# Side-chain changes in a minibinder against PCu(A)C

The target is the copper chaperone PCu(A)C.

Target sequence: MLRKIITGVALLCAASFAFAHGYQVGDLNIHHPWARATVAGAHNGGVFMTITSAKDDQLLKAETELADKVEFHEMKMVDGMMKMRPIASLPLAAESEVKLAPGGYHIMLFGLKRQLIEGEKFPMKLTFARGCVVNVEVKVENLTHGAASAPEHAAH

Starting binder sequence: GPSDYMSPEVMKEMNPRRAKLKAATSDEEKLAILAELRRMIREAKEAGDPDLVFQIVFWADIMVDAYDASQ

Co-folded model of the target and the binder:
């Protein structure tokens, strides 16, 4: 009996080892929470990450002191056009990878209290329906990385 | 509301550009579309409109993600 329990725990610990760059809490894995940097005076920001859950769950709430309000949003194709709408919670289907990305689900920050500066981090508290509360550090990434850094002369 | 941070005018400008990027078949065409986004970001910064910069950068990220998914 005791050996079977120890063997089961060892297997769970081995699975945890695969997520060295993330947050593992119970059935949840949260990987690479990040935000895009802002220019000074911007009122809004976006937060992104990847979440997996071994069991069906929901992300119910995200909180940070850096913003007046935090909402979950979905960017969705409707009649061939990307449209945006708020949603009350993010569904996490068991064993599925849920990617919060600009073109899908994402976390919106409204009423930013300070600029999001590249290289800085800020705390965010995530509350899940199954009862986990996870504190993550959101890393602020480059404003102009990718599309903003390539030369404009290619426009011809 | 959500429309306050993403104006209908920006969405009207960006949706066709997203569709064009997704349909593009040459690197030259793709780079030209991305260069247009960079110009729009620069112009918004020069105009001193930080919330417009946020909106255009958000769309640039959508379009880069769509491009990466098509690879």
């Amino acid at each position: 009996m005791l050996r079977k329990i120890i063997t089961g725990v060892a297997l769970l610990c081995a699975a945890s080892f695969a997520f060295a760059h993330g947050y593992q809490v119970g059935d949840l894995n949260i990987h690479h929470p990040w935000a895009r940097a802002t220019v000074a005076g911007a009122h809004n920001g976006g937060v992104f990450m990847t979440i997996t859950s071994a069991k069906d769950d929901q992300l119910l709430k995200a909180e940070t002191e850096l913003a007046d309000k935090v909402e979950f949003h979905e960017m969705k194709m409707v009649d061939g056009m990307m449209k945006m709408r708020p949603i009350a919670s993010l569904p996490l289907a068991a064993e599925s990878e849920v990617k919060l990305a600009p073109g899908g689900y994402h976390i919106m920050l409204f009423g930013l209290k300070r600029q999001l500066i590249e290289g800085e981090k800020f705390p965010m508290k995530l509350t899940f329906a199954r009862g986990c509360v996870v504190n993550v550090e959101v890393k602020v990434e480059n404003l102009t990385h990718g599309a903003a850094s390539a030369p404009e002369h290619a426009a011809h | 509301g959500p429309s306050d941070y993403m104006s209908p005018e920006v969405m009207k400008e960006m949706n066709p550009r997203r569709a064009k990027l997704k349909a593009a078949t040459s690197d030259e065409e793709k780079l030209a579309i991305l260069a247009e986004l960079r110009r729009m970001i620069r112009e918004a910064k020069e105009a001193g409109d930080p919330d417009l910069v946020f909106q255009i950068v958000f769309w640039a990220d959508i379009m880069v993600d769509a491009y990466d998914a098509s690879q």

All structures and effects described here are computed predictions, and no binding has been measured.

## 1. S7T, K12P

Binder Ser7, in the N-terminal loop, and Lys12, in helix 1, make no lasting contact with the target. The variant scores far below the starting design, which remains the baseline. No reliable complex emerges, possibly because proline distorts helix 1.

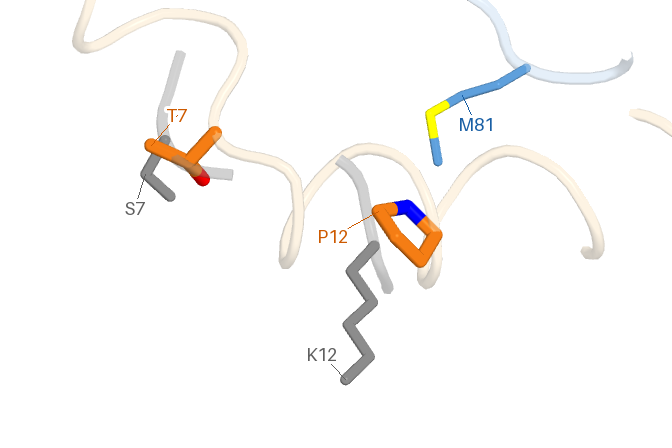
S7T and K12P near target Met81, with old side chains gray, new ones orange and the target blue. Throughout, dashed lines are the polar contacts of just the one model drawn; the discussion ignores those that don't recur across predictions.

## 2. V53T, M63F, D68E

In binder helix 3, Val53 rests on target Val39, while Met63 and Asp68 have no regular partner. The predicted effect is positive, and the variant becomes the baseline. Thr53, shaped much like valine, keeps the contact, and Phe63 and Glu68 add none, leaving the gain unexplained.

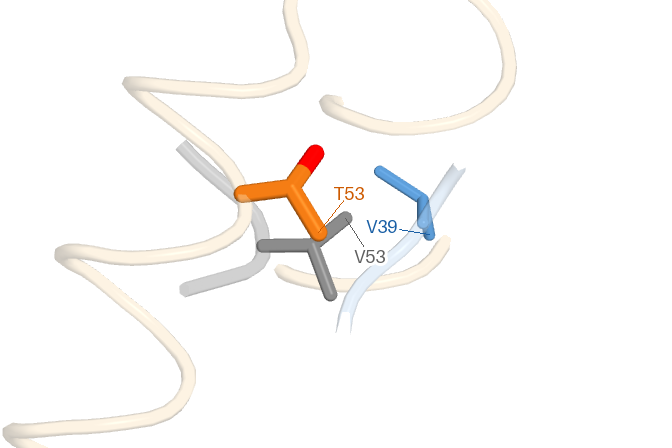
V53T beside target Val39.

## 3. Y5E, D51E, F58L

Binder Tyr5 lies against target His73, Met84, Met108 and Phe110 and hydrogen-bonds to His106. In helix 3, Asp51 hydrogen-bonds to the backbone and side chain of target His43, and Phe58 meets target Phe48, Met75, Pro102 and His106.

By the model, this variant is much less likely to bind. It finds no dependable placement, plausibly because two rings leave a largely hydrophobic surface and the longer Glu51 misplaces its carboxylate.

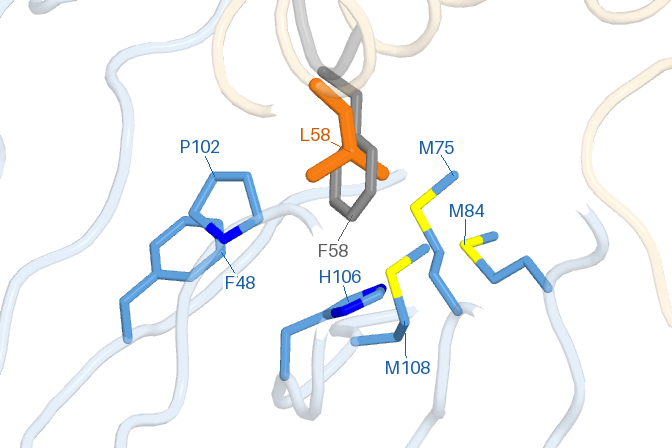
F58L among target Phe48, Met75, Pro102 and His106.

## 4. S3L, D51I

Binder Ser3, in the loop, grazes target His73, while Asp51 holds target His43. The changes are predicted to be severely damaging. The binding geometry becomes uncertain; isoleucine's inability to form side-chain hydrogen bonds is a likely cause, though S3L may contribute.

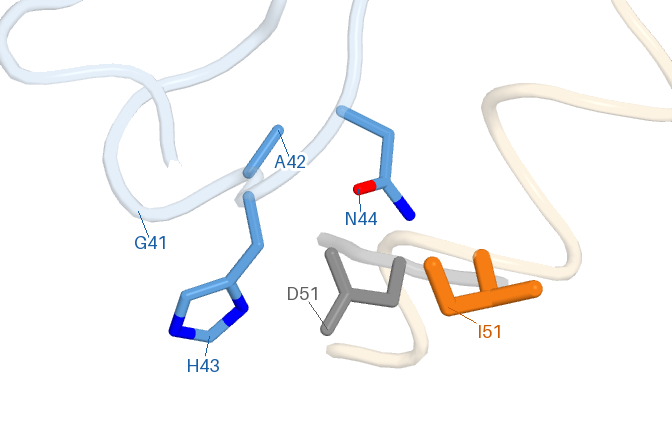
D51I overlaid on the baseline pose near target Gly41, Ala42, His43 and Asn44.

## 5. L31R, D51N, F58D

Binder Leu31, in helix 2, has no target partner, whereas Asp51 bonds to target His43 and Phe58 covers the patch around target Phe48. This variant scores far below the baseline. It cannot be placed reliably. A carboxylate is probably costly to bury in that patch, so whether Asn51 alone would serve is unknown.

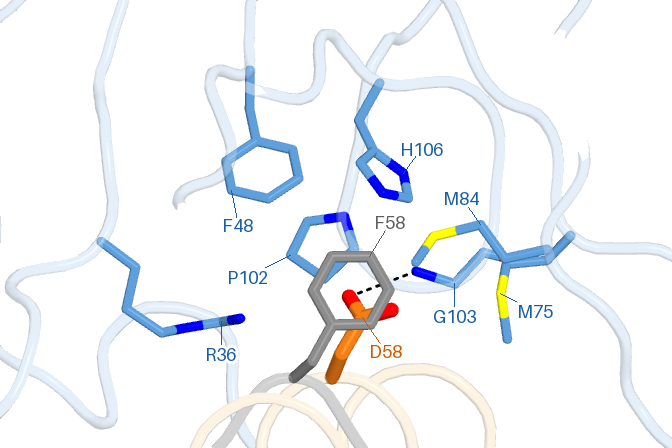
F58D with target Phe48, Met75, Pro102 and His106.

## 6. I41S, K45F, F54R

In binder helix 2, Ile41 lacks a target contact and Lys45 touches target Val39. Phe54, in helix 3, lies over target Asn44, Gly45 and Met108. The predicted effect is strongly negative. No clear binding mode remains. Arginine may suit the surface over glycine less well than a flat ring, and Ser41 may weaken the binder's fold.

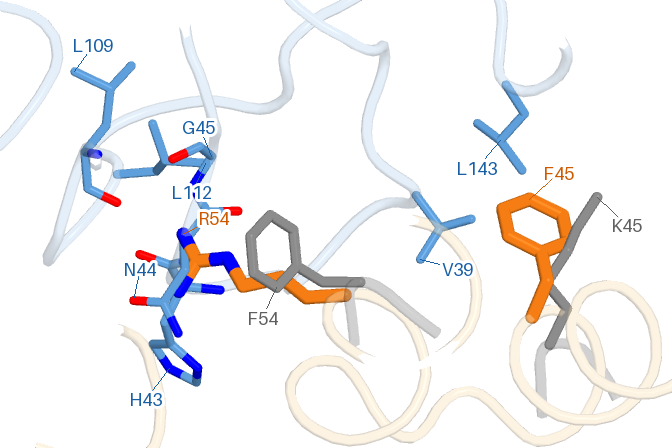
F54R and K45F overlaid on the baseline pose near target Val39, Asn44 and Gly45.

## 7. P50T, V64Y

Binder Pro50, early in helix 3, sits against target Gly41 and Ala42; Val64, further along, has no consistent partner. The pair is predicted to destabilize the complex greatly. Thr50 touches target Val39 and Gly41, and Tyr64 reaches target Gly146 and Ala147. Binder Asp51 loses its bond to the target His43 backbone, suggesting that proline helps position its neighbour.

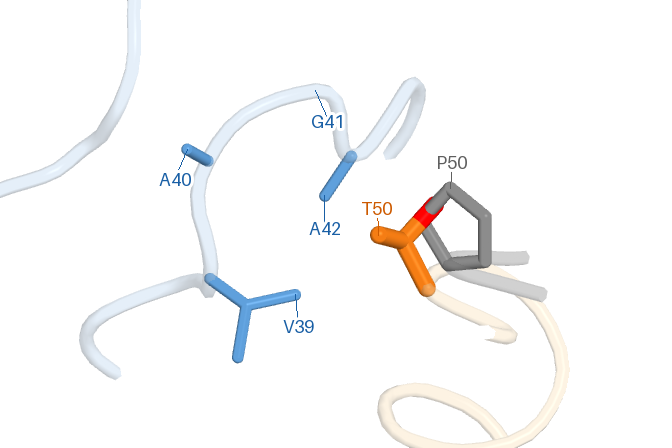
P50T beside the target loop from Val39 to Ala42.

## 8. A60D, D65E

In binder helix 3, Ala60 makes no persistent contact and Asp65 only brushes target Ala101 and Pro102. The variant scores above the baseline and replaces it.

Glu65 forms a salt bridge with target Lys99, perhaps thanks to its extra length, and Asp60 skims target Thr144 and His145. Binder Arg38 gains a hydrogen bond to the target His145 backbone, and binder Trp59 meets target Met75. Either change could be responsible.

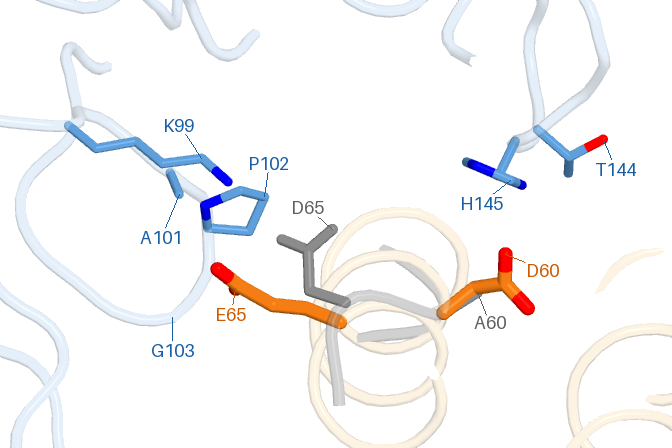
D65E and A60D with target Lys99, Pro102, Thr144 and His145.

## 9. M11I, N15F

In binder helix 1, Met11 contacts target Lys83, while Asn15 lies against target Met81 and Met82 and hydrogen-bonds to the latter's backbone. Binding is less likely, by the model.

Phe15 spreads over target Met77 and Gly80 to Met82, but Ile11 only grazes Met82. Binder Arg18 and Trp59 lose target Met82 and Met75, respectively. The added hydrophobic surface apparently fails to repay these losses and the missing hydrogen bond.

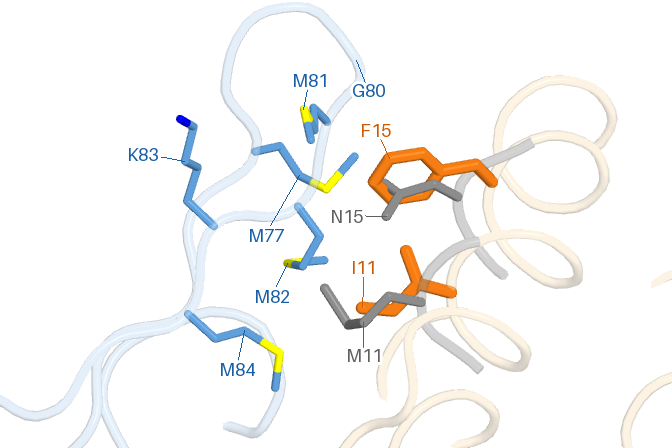
N15F and M11I with target Met77, Met81, Met82 and Lys83.

## 10. D61V, V64Q

Binder Asp61, in helix 3, forms a salt bridge with target Arg36 and touches Pro102; Val64 now contacts target His145. The changes are predicted to be highly damaging. Val61 keeps both neighbours but cannot pair with arginine's charge, the likeliest cost. Gln64 contacts target Ala147 instead of His145.

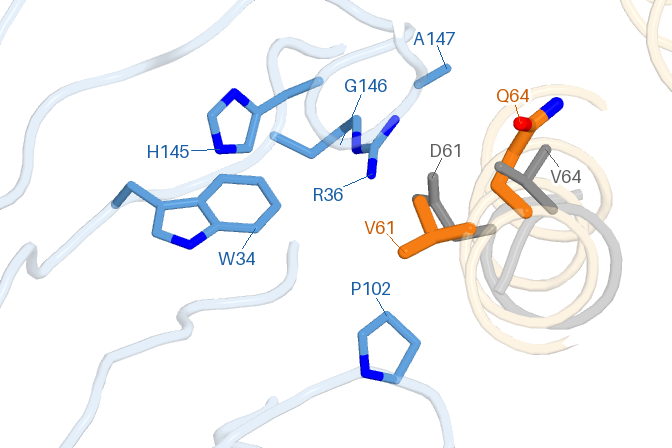
D61V and V64Q with target Arg36, Pro102, His145 and Ala147.

## 11. D4S, R18F, V64Y

Binder Asp4, in the loop, has no stable contact; Arg18, in helix 1, leans on target Met82, and Val64 on target His145. The combination is predicted to stabilize the complex and is carried forward.

Phe18 contacts target Met77 and Met82, Ser4 brushes target Met84 and Phe110, and Tyr64 retains His145. Binder Lys22 gains target Met77, binder Ile62 takes over target Met75 from Phe58 and Trp59, and binder Val57 leaves target Arg36. Aromatic packing against methionine may help, although no change is isolated. Since V64Y also appears in variant 7, P50T becomes the stronger suspect there.

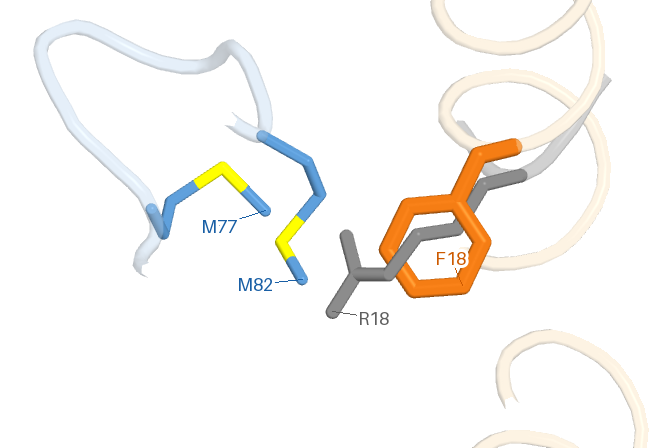
R18F beside target Met77 and Met82.

## 12. F18Y, K22G

Binder Phe18 touches target Met77 and Met82, and Lys22, one turn along, also touches Met77. The variant scores about level with the baseline and is not adopted. Tyr18 keeps both contacts and Gly22 has none, while binder Arg38 and Phe58 add packing against target His145 and Met108, respectively. Either ring seems acceptable, and the lysine appears dispensable.

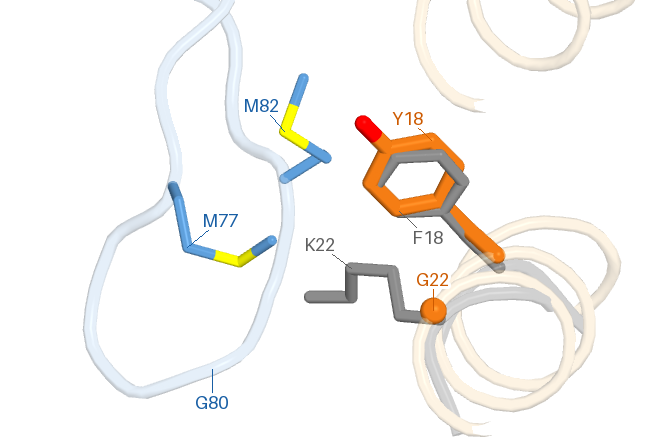
F18Y and K22G with target Met77, Gly80 and Met82.

## 13. S4F, N15I, D51M

Binder Ser4 lightly touches target Met84 and Phe110, while Asn15 and Asp51 bond to the target backbone at Met82 and His43. The model makes this variant far less likely to bind. Its placement is unresolved, probably because the nonpolar side chains abandon hydrogen bonds at both sites.

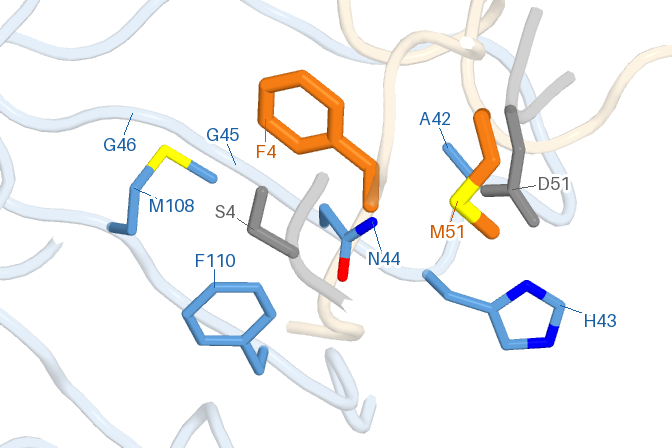
S4F and D51M overlaid on the baseline pose near target His43, Asn44 and Phe110.

## 14. R42H, F58L, D61E

Binder Arg42, in helix 2, lacks a regular partner; Phe58 contacts target Phe48, Pro102 and His106, and Asp61 pairs with target Arg36. The predicted effect is negative. Glu61 preserves the salt bridge, His42 stays unengaged and binder Val57 regains Arg36. Leu58 keeps only Pro102, which points to the missing ring as the cause.

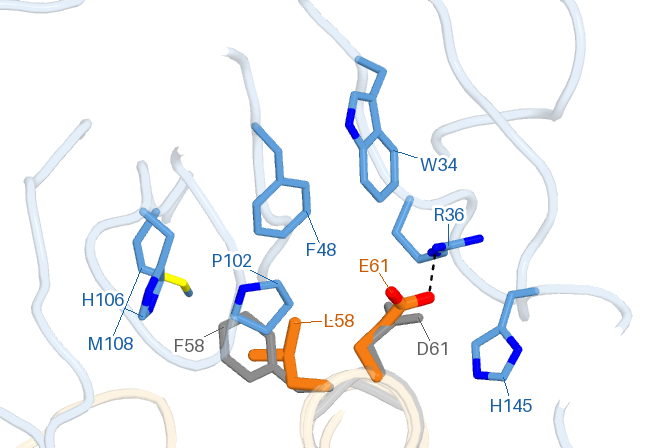
D61E and F58L with target Arg36, Phe48, Pro102 and His106.

## 15. S4I, F54L

Binder Ser4 skims target Met84 and Phe110, and Phe54 covers target Asn44, Gly45 and Met108. The result scores far below the baseline.

The binder shifts, with Leu54 on target Thr38 and Ile4 grazing target Asn44 and Phe110. Binder Tyr5 and Arg38 lose their hydrogen bonds, and binder Lys45 leaves target Leu143. The Phe54 ring may therefore help set the binder's orientation.

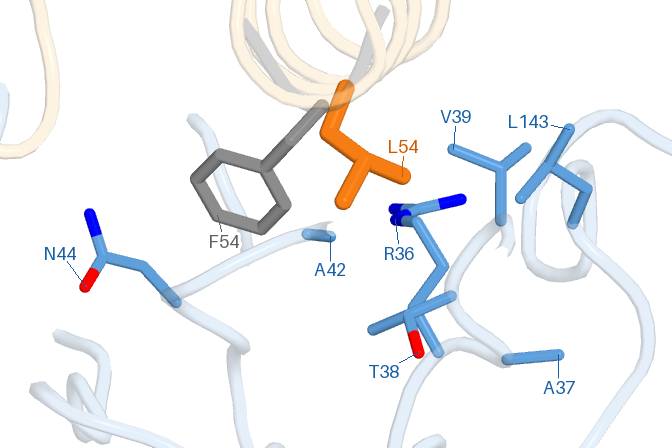
F54L with target Thr38, Val39 and Asn44.

## 16. V57L, F58L, D61S

In binder helix 3, Val57 touches target Leu143, Phe58 occupies the target Phe48 patch, and Asp61 pairs with target Arg36. These changes are predicted to destabilize the complex severely.

Leu57 moves against Arg36 and bonds to it through its backbone, Ser61 offers a hydrogen bond in place of the salt bridge, and Leu58 keeps only target Pro102. Binder Arg38, Lys45 and Tyr64 lose contacts at target Leu143 and His145. Losing the charge may compound the loss of the ring.

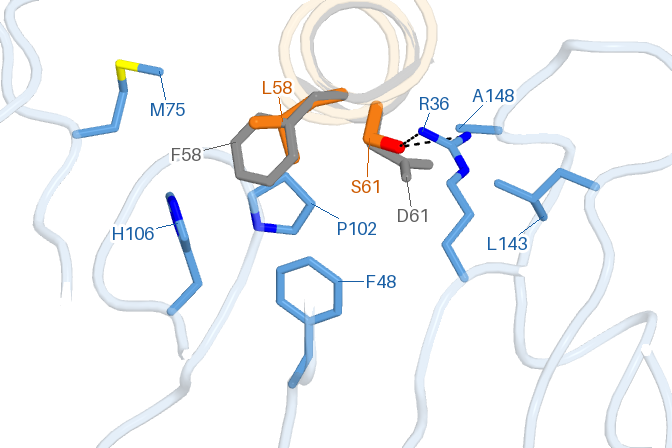
F58L and D61S with target Arg36, Phe48, Pro102 and His106.

## The best design and what the predictions favor

Variant 11 is the best overall and scores far above the start. It carries D4S, R18F, V53T, A60D, M63F, V64Y, D65E and D68E.

Final binder sequence: GPSSYMSPEVMKEMNPRFAKLKAATSDEEKLAILAELRRMIREAKEAGDPDLTFQIVFWDDIFYEAYEASQ

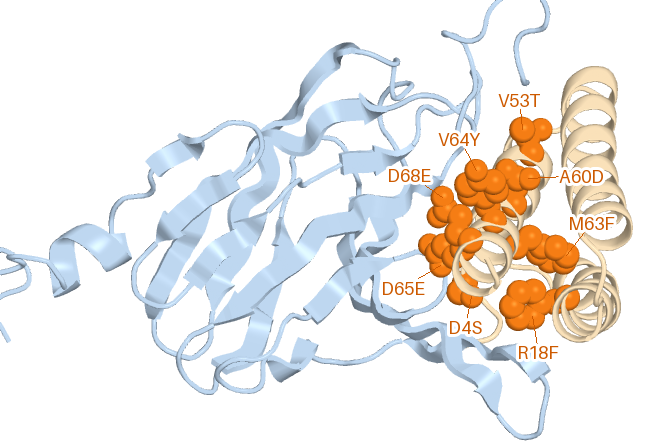
The final complex, with the target pale blue, the binder pale orange and changed side chains as orange spheres.

The predictions favor aromatic rings against the target's strands: binder Tyr5 by target Met84 and Phe110, Phe54 over target Gly45, and Phe58 against target Phe48 and His106. A ring at binder position 18 also appears to suit target Met77 and Met82.

Around these, they favor specific polar partners: binder Asp51 for target His43, Asn15 for the target Met82 backbone, and a carboxylate at position 61 for target Arg36. Binder Glu65 has a less fixed role, bonding in the final design to the target Gly103 backbone rather than to Lys99.

Because the changes come in groups, each preference is an inference. On that basis, the predictions favor keeping binder Pro50 and avoiding proline within helix 1, nonpolar residues at 15 or 51, neutral ones at 61, and non-aromatic ones at 5, 54 or 58.